An antibody Fv against a BolA family regulator

The starting design is an antibody Fv that sits against a mostly helical surface of a BolA family transcriptional regulator from a Marinimicrobia bacterium. Its CDR-H3 loop lies along one helix and the loop that follows, flanked by CDR-L1 and CDR-L2. All structures here are computer models, and each effect on binding is predicted from them, not measured.

Target sequence: MLDQIEKQIRANLDVSHFEIRDDSEMHSGHSGNSSGGGHFTALIVSADFHGLPLLKRHRLVYHALGDLMGGSIHAFSMKTLTPDEIDSD

Starting design: VH: EVQLVESGGGLVQPGGSLRLSCAASGFTFSDNPMNWVRQAPGKGLEWVGEIKNKADSYTTHYAESVKGRFTISRDDSKNSLYLQMNSLKTEDTAVYYCARLFVIYDEYLIFPRGLNPWGQGTTVTVSS VL: DIVMTQTPLSLSVTPGQPASISCKSSQSLVNDDDIILLNWVLQKPGQSPQRLIYDAVFRASGVPDRFSGSGSGTDFTLKISRVEAEDVGVYYCMQDLKGITFGQGTKLEIK

This is the structural model for those sequences.
């Protein structure tokens, strides 16, 4: 599943760095994520976010995920950065 | 697979009533607003109405042409959408489609992504 | 009610040539989150309608990249860069800002 998500994102965005984890088990004891999809958390670094406010970056990611949203993915938490925004070296 | 299947169409006389059903599968039905859209023979698409999800209190809205005559309801436990049509007129003759308004809810935005999927349609004929 | 006006209502195109369909709304379709509540829907002969474009510019899954949407506010365009035989059908613009309203439809034919 994680490889499929990364493949889907990279097919639709110019991604310089990508991290993802499956957080579905962190919600054990809550019934809100038992509807047949997983909860994922990702860091996505893309030049395609340049000049975009956070809301528009999230729009692009949801577009890139396509039909995975609302199927295999129940919830998708993300941090969306440009390459310039990760420069701490 | 995400699917919608309409049923309940048929032949009915003017002034009659008919109830259409739409069975949903392959997605979390309760998260999504649902819509009815119709198409008269040889004509374009016409919105009939909507019913919101639980988060928006199942609020309904209707096109003026059907207000007071049609009622949309849903049963989330049965993944089913309904259209009750009363006081039917010949101009109500159409193929009736159900369609999901796919909406992504995010901490920062509510993102509608159009009507998808659409069902195959069920035909209603109002004739004397 | 928001009125959606399409031009042309009919279009006959030689295969491989471009096509362009205009849609105008009676009021802005941009919401407070800067989302454009304009969609394009295709109904092929004998089939149910299918989603083509949402948020004015984004292709739905499975839609070929020869389809593109543009515009904001009240003026929108659907373009097909090279028309193919499978593109035959009726194209509707649709708003979902206040209820749902469809344009009259544009019938695309191959000549």
């Amino acid at each position: 599943m994680l490889d499929q998500i990364e493949k889907q994102i990279r097919a639709n965005l110019d991604v310089s760095h990508f991290e993802i984890r499956d957080d579905s088990e962190m919600h054990s004891g809550h019934s809100g994520n038992s509807s047949g999809g997983g909860h994922f958390t990702a860091l996505i670094v893309s030049a395609d976010f340049h000049g975009l406010p956070l809301l528009k970056r999230h729009r692009l990611v949801y577009h890139a995920l396509g039909d995975l949203m609302g199927g295999s993915i129940h919830a998708f938490s993300m941090k969306t950065l440009t390459p310039d925004e990760i420069d701490s070296d | 697979e995400v699917q919608l299947v309409e049923s309940g169409g048929g032949l009915v006389q003017p002034g009659g009533s008919l109830r259409l059903s739409c069975a949903a599968s392959g997605f979390t039905f309760s998260d999504n607003p649902m819509n009815w859209v119709r198409q008269a023979p040889g004509k374009g698409l016409e919105w009939v109405g909507e019913i919101k999800n639980k988060a928006d209190s199942y609020t309904t809205h209707y096109a003026e042409s059907v207000k007071g005559r049609f009622t949309i309801s849903r049963d989330d436990s049965k993944n089913s959408l309904y259209l009750q049509m009363n006081s039917l007129k010949t101009e109500d003759t159409a193929v009736y489609y159900c369609a999901r308004l796919f909406v992504i809810y995010d901490e920062y935005l509510i993102f509608p992504r159009g009507l998808n999927p659409w069902g195959q349609g069920t035909t209603v004929t109002v004739s004397s | 009610d928001i009125v959606m006006t399409q031009t042309p209502l009919s279009l006959s195109v030689t295969p491989g040539q471009p096509a362009s369909i205009s849609c105008k709304s009676s009021q802005s379709l941009v919401n407070d989150d800067d989302i454009i509540l304009l969609n394009w829907v295709l109904q092929k002969p004998g089939q149910s309608p299918q989603r083509l474009i949402y948020d004015a510019v984004f292709r739905a899954s499975g839609v070929p990249d020869r389809f593109s949407g543009s515009g904001s506010g009240t003026d929108f365009t659907l373009k097909i860069s090279r028309v193919e035989a499978e593109d035959v059908g009726v194209y509707y613009c649709m708003q979902d800002l206040k209820g749902i309203t469809f344009g009259q439809g544009t019938k695309l034919e191959i000549k």

Numbering runs sequentially along each chain. Heavy-chain Phe102, Ile104, Leu109 and Phe111 supply nonpolar contacts, heavy-chain Asp106 hydrogen-bonds to target His58 and Tyr62, and light-chain Asp55 pairs with target Arg59. Each variant is compared with its parent, the best design so far.

1. Heavy-chain Asp31, in CDR-H1, grazes target His74. What does the longer acid of Asp31Glu do?

Prediction: The mutation is tolerated, and the parent stays. Glutamate keeps the charge and makes the same marginal contact, so its extra reach apparently adds nothing.

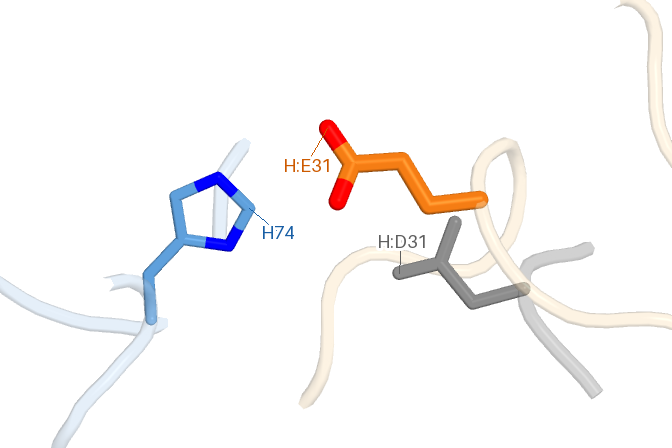
Heavy-chain Asp31Glu beside target His74, with the old side chain gray, the new one orange and the target blue. Throughout, dashed lines are the polar contacts of just the one model drawn; the text follows the consensus of the predictions, so the two can differ.

2. Light-chain Tyr54, in the framework, hydrogen-bonds to target His63, while light-chain Phe58, in CDR-L2, rests against target Leu60 and His63. What follows from Tyr54Thr and Phe58Tyr together?

Prediction: The pair is advantageous and is carried forward. Thr54 only brushes target His63, while Tyr58 stays against it. Light-chain Asp55 trades its salt bridge for a hydrogen bond to that histidine, which heavy-chain Phe111 now contacts too, and light-chain Asp33 gains a backbone hydrogen bond to target Arg59. The smaller threonine may let its neighbors close in, but neither mutation can be credited alone.

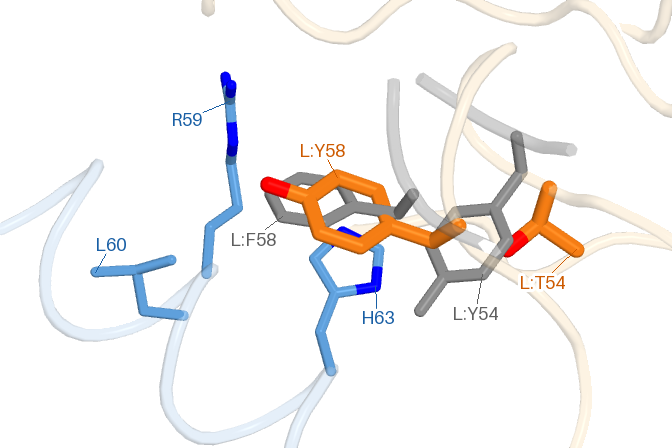
Light-chain Tyr54Thr and Phe58Tyr with target Arg59, Leu60 and His63.

3. Heavy-chain Tyr108, in CDR-H3, lies against target Leu54, Leu55 and His58. How does Tyr108Arg fare?

Prediction: It is damaging and is left behind. Arginine finds no lasting contact, although light-chain Asp55 regains its salt bridge to target Arg59. A flexible, charged side chain probably covers this leucine-rich patch less well than a ring.

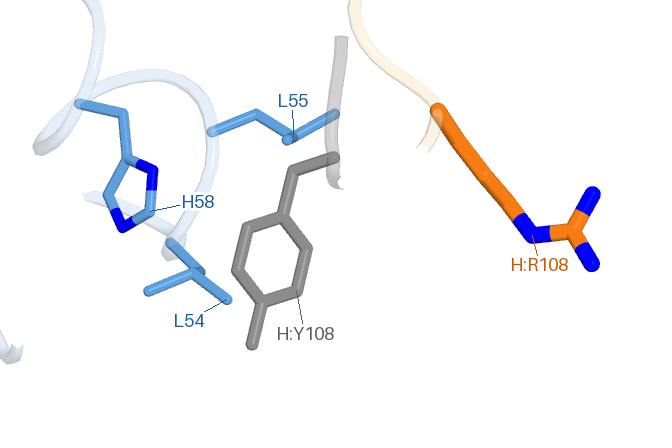
Heavy-chain Tyr108Arg with target Leu54, Leu55 and His58.

4. Heavy-chain Gly26, in CDR-H1, skims target Ser35, Gly70 and Gly71. Does the methyl group added by Gly26Ala matter?

Prediction: Alanine is tolerated, with no clear change, and the parent stands. It just reaches target Ser35 and Gly36, which suggests a position on the rim of the interface.

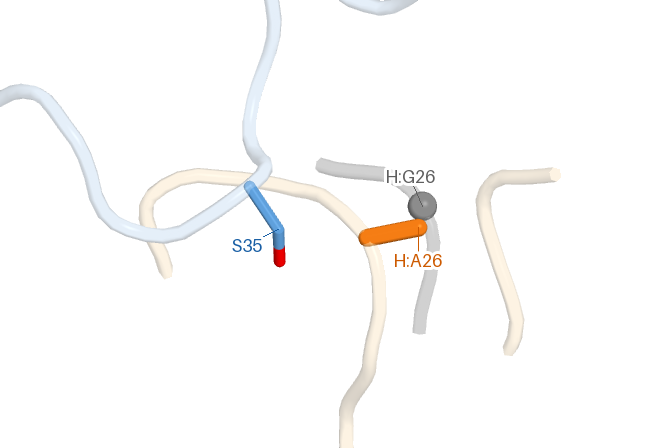
Heavy-chain Gly26Ala near target Ser35.

5. Heavy-chain Leu109, in CDR-H3, contacts target Leu55 and Arg59. What happens when Leu109Phe puts a ring there?

Prediction: This is advantageous, and the variant becomes the parent. Phe109 settles against target Leu54 and Leu55. Heavy-chain Phe111 leaves target His63 and picks up Leu55 and His58, while light-chain Tyr58 reaches target Arg59. Fuller coverage of the nonpolar patch seems to outweigh the backbone hydrogen bonds to Arg59 lost by light-chain Asp33 and Asp34.

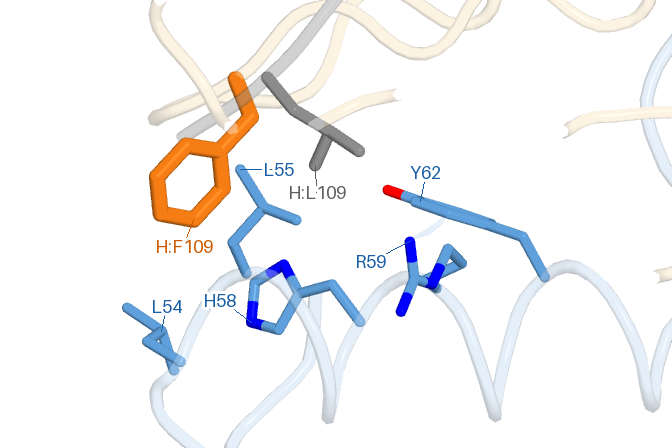
Heavy-chain Leu109Phe with target Leu54, Leu55, His58, Arg59 and Tyr62.

6. In this parent, light-chain Asp55 of CDR-L2 again forms a salt bridge with target Arg59. What is the effect of Asp55Arg?

Prediction: The reversal is severely damaging and is dropped. The variant cannot be placed reliably on the target, so its contacts are unknown. Repulsion between two arginines, where opposite charges had paired, is the likely cause.

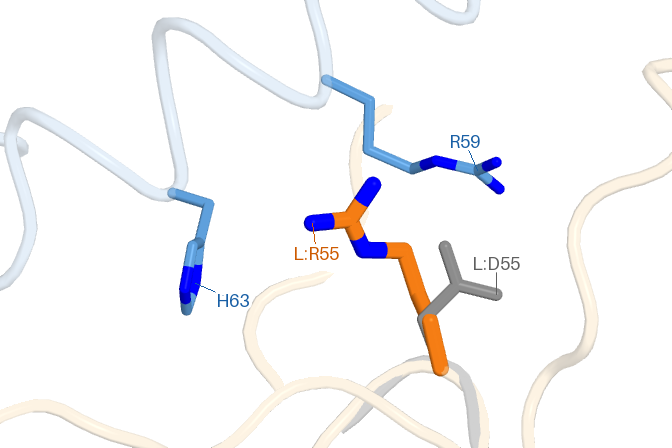
Light-chain Asp55Arg laid onto the parent's pose, with target Arg59 and His63.

7. In CDR-H3, heavy-chain Phe109 covers target Leu54 and Leu55, and heavy-chain Arg113 hydrogen-bonds to the backbone of target Tyr62. What comes of combining Phe109Ile and Arg113His?

Prediction: Together they are damaging, so the parent remains. Ile109 meets target Leu55 and Arg59, as leucine did, and His113 only grazes target Tyr62 and His63. The packing that neighboring residues gained in variant 5 is undone, though light-chain Asp34 gains bonds to target Lys56 and Arg59. Losing the phenyl ring plausibly contributes, but the two effects are not separated.

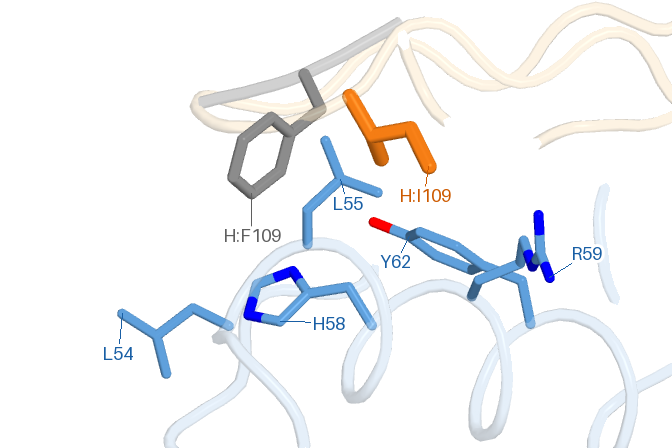
Heavy-chain Phe109Ile with target Leu54, Leu55, His58, Arg59 and Tyr62.

8. Also in CDR-H3, heavy-chain Phe102 lies over target Met69 and Gly70, and heavy-chain Ile104 touches target Tyr62 and Met69. How do Phe102Tyr and Ile104Leu do together?

Prediction: The combination is damaging and is not kept. Both positions retain their partners, and Tyr102 even adds a hydrogen bond to the backbone of target Gly70. The contacts do not explain the loss.

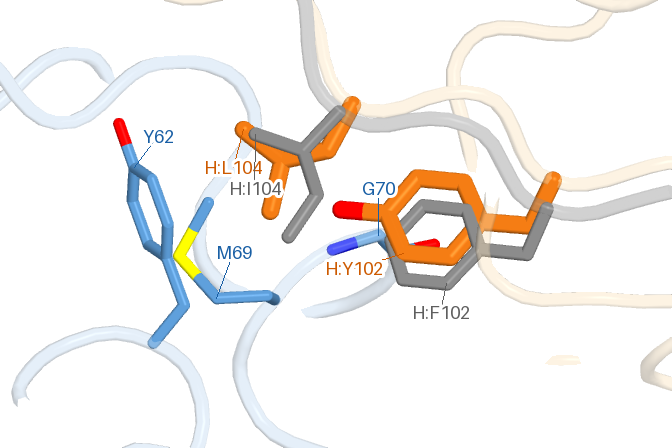
Heavy-chain Phe102Tyr and Ile104Leu with target Tyr62, Met69 and Gly70.

9. What about heavy-chain Ile104Leu alone, at that same contact with target Tyr62 and Met69?

Prediction: It too is damaging, and isoleucine stays. Leucine touches the same residues, so the difference may lie in how its branching fits between them. This mutation could account for variant 8, leaving the effect of Phe102Tyr unresolved.

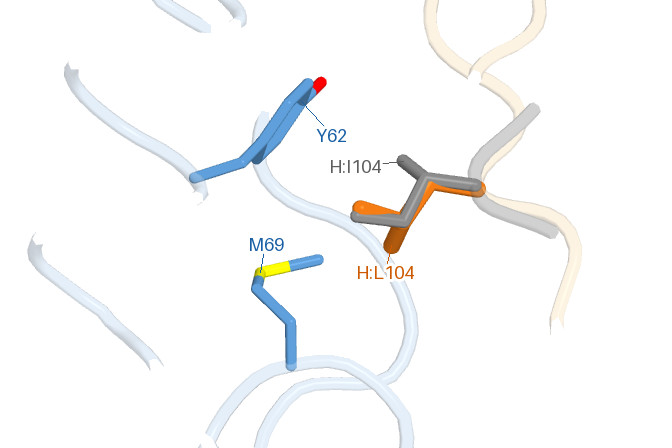
Heavy-chain Ile104Leu with target Tyr62 and Met69.

10. Heavy-chain Ile104 meets target Tyr62 and Met69, while heavy-chain Phe111, in the same loop, spans target Leu55, His58, Arg59 and Tyr62. What do Ile104Phe and Phe111Met bring?

Prediction: They are severely damaging and are discarded. No dependable binding pose emerges. A ring may crowd position 104, and methionine may lack the flat surface suited to position 111, but either or both could be responsible.

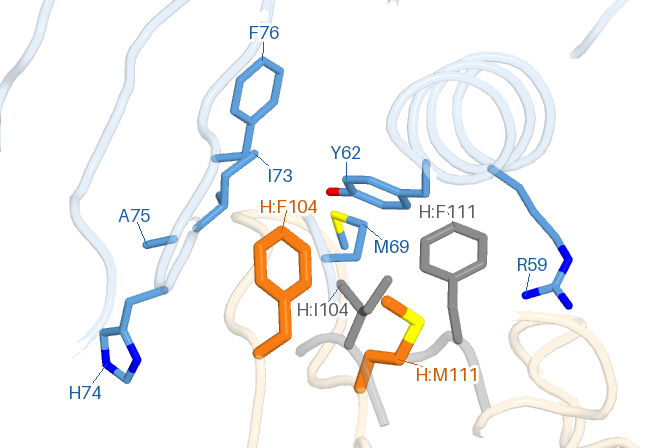
Heavy-chain Ile104Phe and Phe111Met with target residues including Arg59, Tyr62, Met69 and His74.

11. Light-chain Leu37, in CDR-L1, has no consistent contact with the target. Does Leu37Thr make a difference?

Prediction: The change is tolerated but not adopted. Threonine also stays clear of the target, and light-chain Asp33 loses its contact with target Leu55 at no evident cost.

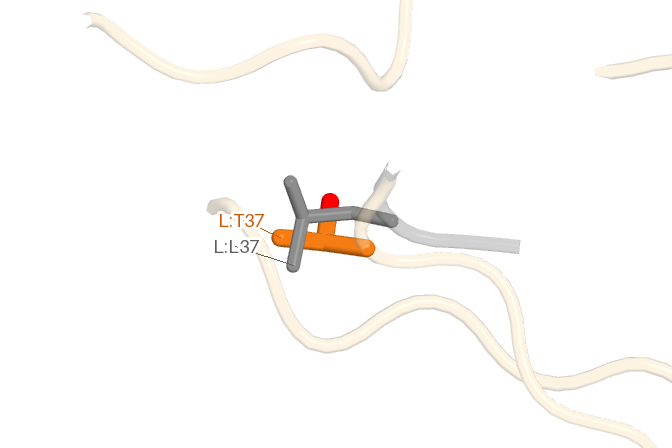
Light-chain Leu37Thr, with no target residue near enough to draw.

12. Heavy-chain Arg113 donates a hydrogen bond to the backbone of target Tyr62. Where does Arg113Tyr lead?

Prediction: Tyrosine is tolerated, with no real gain, so arginine remains. The ring makes only glancing contact with target Arg59 and Tyr62. The hydrogen bond thus appears dispensable, and its loss alone is unlikely to explain variant 7.

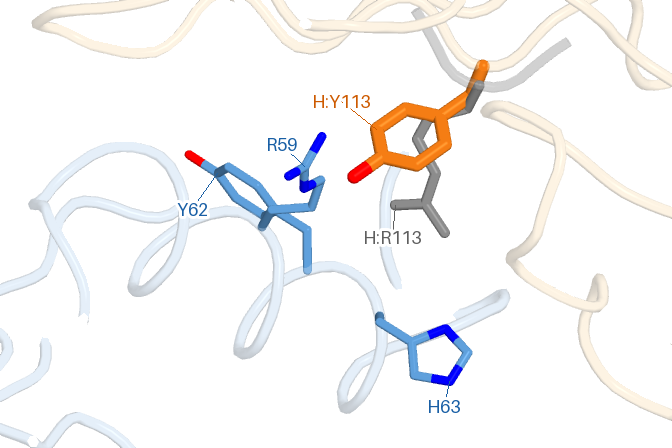
Heavy-chain Arg113Tyr with target Arg59, Tyr62 and His63.

13. Heavy-chain Phe111 sits among target Leu55, His58, Arg59 and Tyr62. What does the hydroxyl of Phe111Tyr do?

Prediction: The mutation is advantageous and gives a new parent. Tyr111 lies against target Arg59 and His63 and hydrogen-bonds to the histidine. Heavy-chain Phe109 gives up target Leu54 for His58 and Arg59, light-chain Tyr58 leaves target Arg59, and light-chain Asp34 forms a salt bridge with target Lys56. The benefit probably comes from adding a polar anchor while keeping aromatic packing.

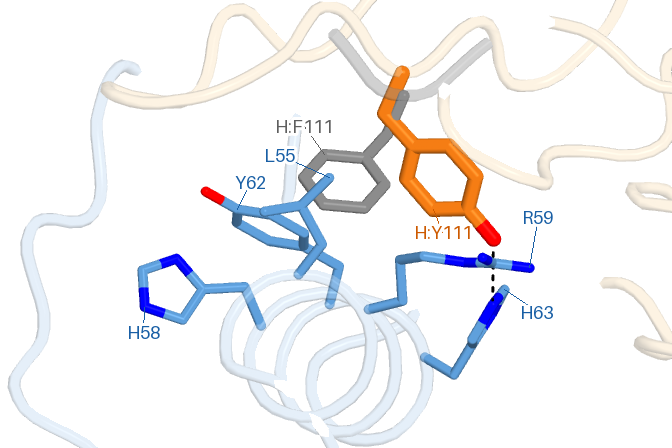
Heavy-chain Phe111Tyr with target Leu55, His58, Arg59, Tyr62 and His63.

14. Heavy-chain Tyr111 now rests on target Arg59 and bonds to His63. How does another polar side chain fare, in Tyr111Asn?

Prediction: Asparagine is severely damaging, and tyrosine is retained. Asn111 holds no stable contact, and heavy-chain Ile104 loses target Met69. New contacts from heavy-chain Asp31, Tyr108 and Phe109 do not compensate. Polarity apparently offers little here without the reach and surface of a ring.

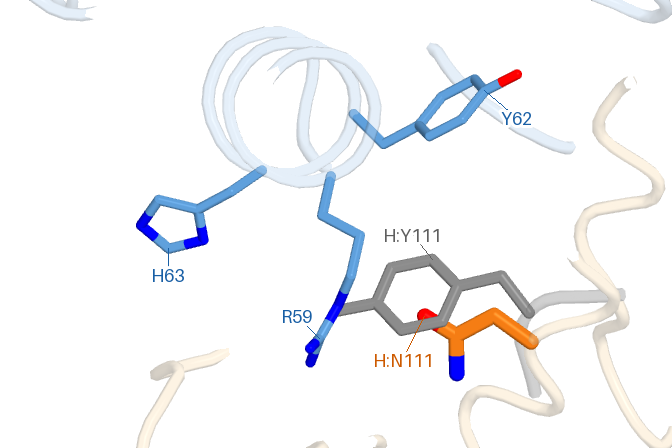
Heavy-chain Tyr111Asn with target Arg59, Tyr62 and His63.

15. Light-chain Ser61, in CDR-L2, touches target Asp67 and hydrogen-bonds to its backbone. What results from Ser61Asn?

Prediction: The swap is tolerated and leaves the parent in place. Asparagine also touches and hydrogen-bonds to target Asp67, so one small polar residue seems to serve as well as the other.

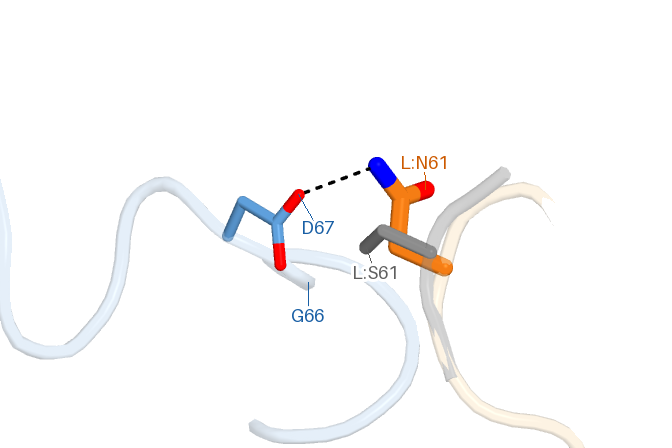
Light-chain Ser61Asn with target Gly66 and Asp67.

The best design overall is variant 13, which carries light-chain Tyr54Thr and Phe58Tyr with heavy-chain Leu109Phe and Phe111Tyr. Its interface is modelled with confidence, and it is predicted to be far better than the start.

Final design: VH: EVQLVESGGGLVQPGGSLRLSCAASGFTFSDNPMNWVRQAPGKGLEWVGEIKNKADSYTTHYAESVKGRFTISRDDSKNSLYLQMNSLKTEDTAVYYCARLFVIYDEYFIYPRGLNPWGQGTTVTVSS VL: DIVMTQTPLSLSVTPGQPASISCKSSQSLVNDDDIILLNWVLQKPGQSPQRLITDAVYRASGVPDRFSGSGSGTDFTLKISRVEAEDVGVYYCMQDLKGITFGQGTKLEIK

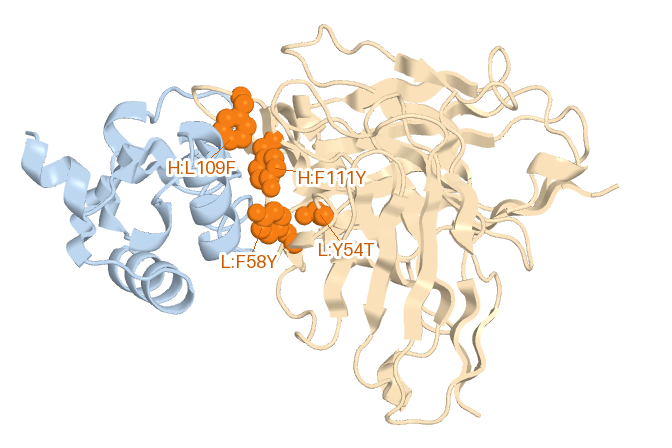
The final complex, with the target pale blue, the binder pale orange and the side chains that differ from the start as orange spheres.

What does this target want from a binder? The predictions favor an aromatic CDR-H3 along its helix: heavy-chain Tyr108 and Phe109 over target Leu54, Leu55 and His58, and heavy-chain Tyr111 against target Arg59 with a hydrogen bond to His63. Around target Met69 they favor keeping heavy-chain Phe102 and Ile104, where even leucine in place of isoleucine is predicted to be damaging. Heavy-chain Asp106 bonds to target His58 and Tyr62 in both the starting and final models, though no variant tests it.

On the light chain, the predictions favor Thr54 and Tyr58 together near target His63, and an acid at position 55 facing target Arg59. Heavy-chain positions 26, 31 and 113 and light-chain positions 37 and 61 each accept a substitution without gain. The changes to avoid, on these models, are arginine at light-chain 55 or heavy-chain 108, a differently shaped side chain at heavy-chain 104, and loss of the ring at heavy-chain 109 or 111.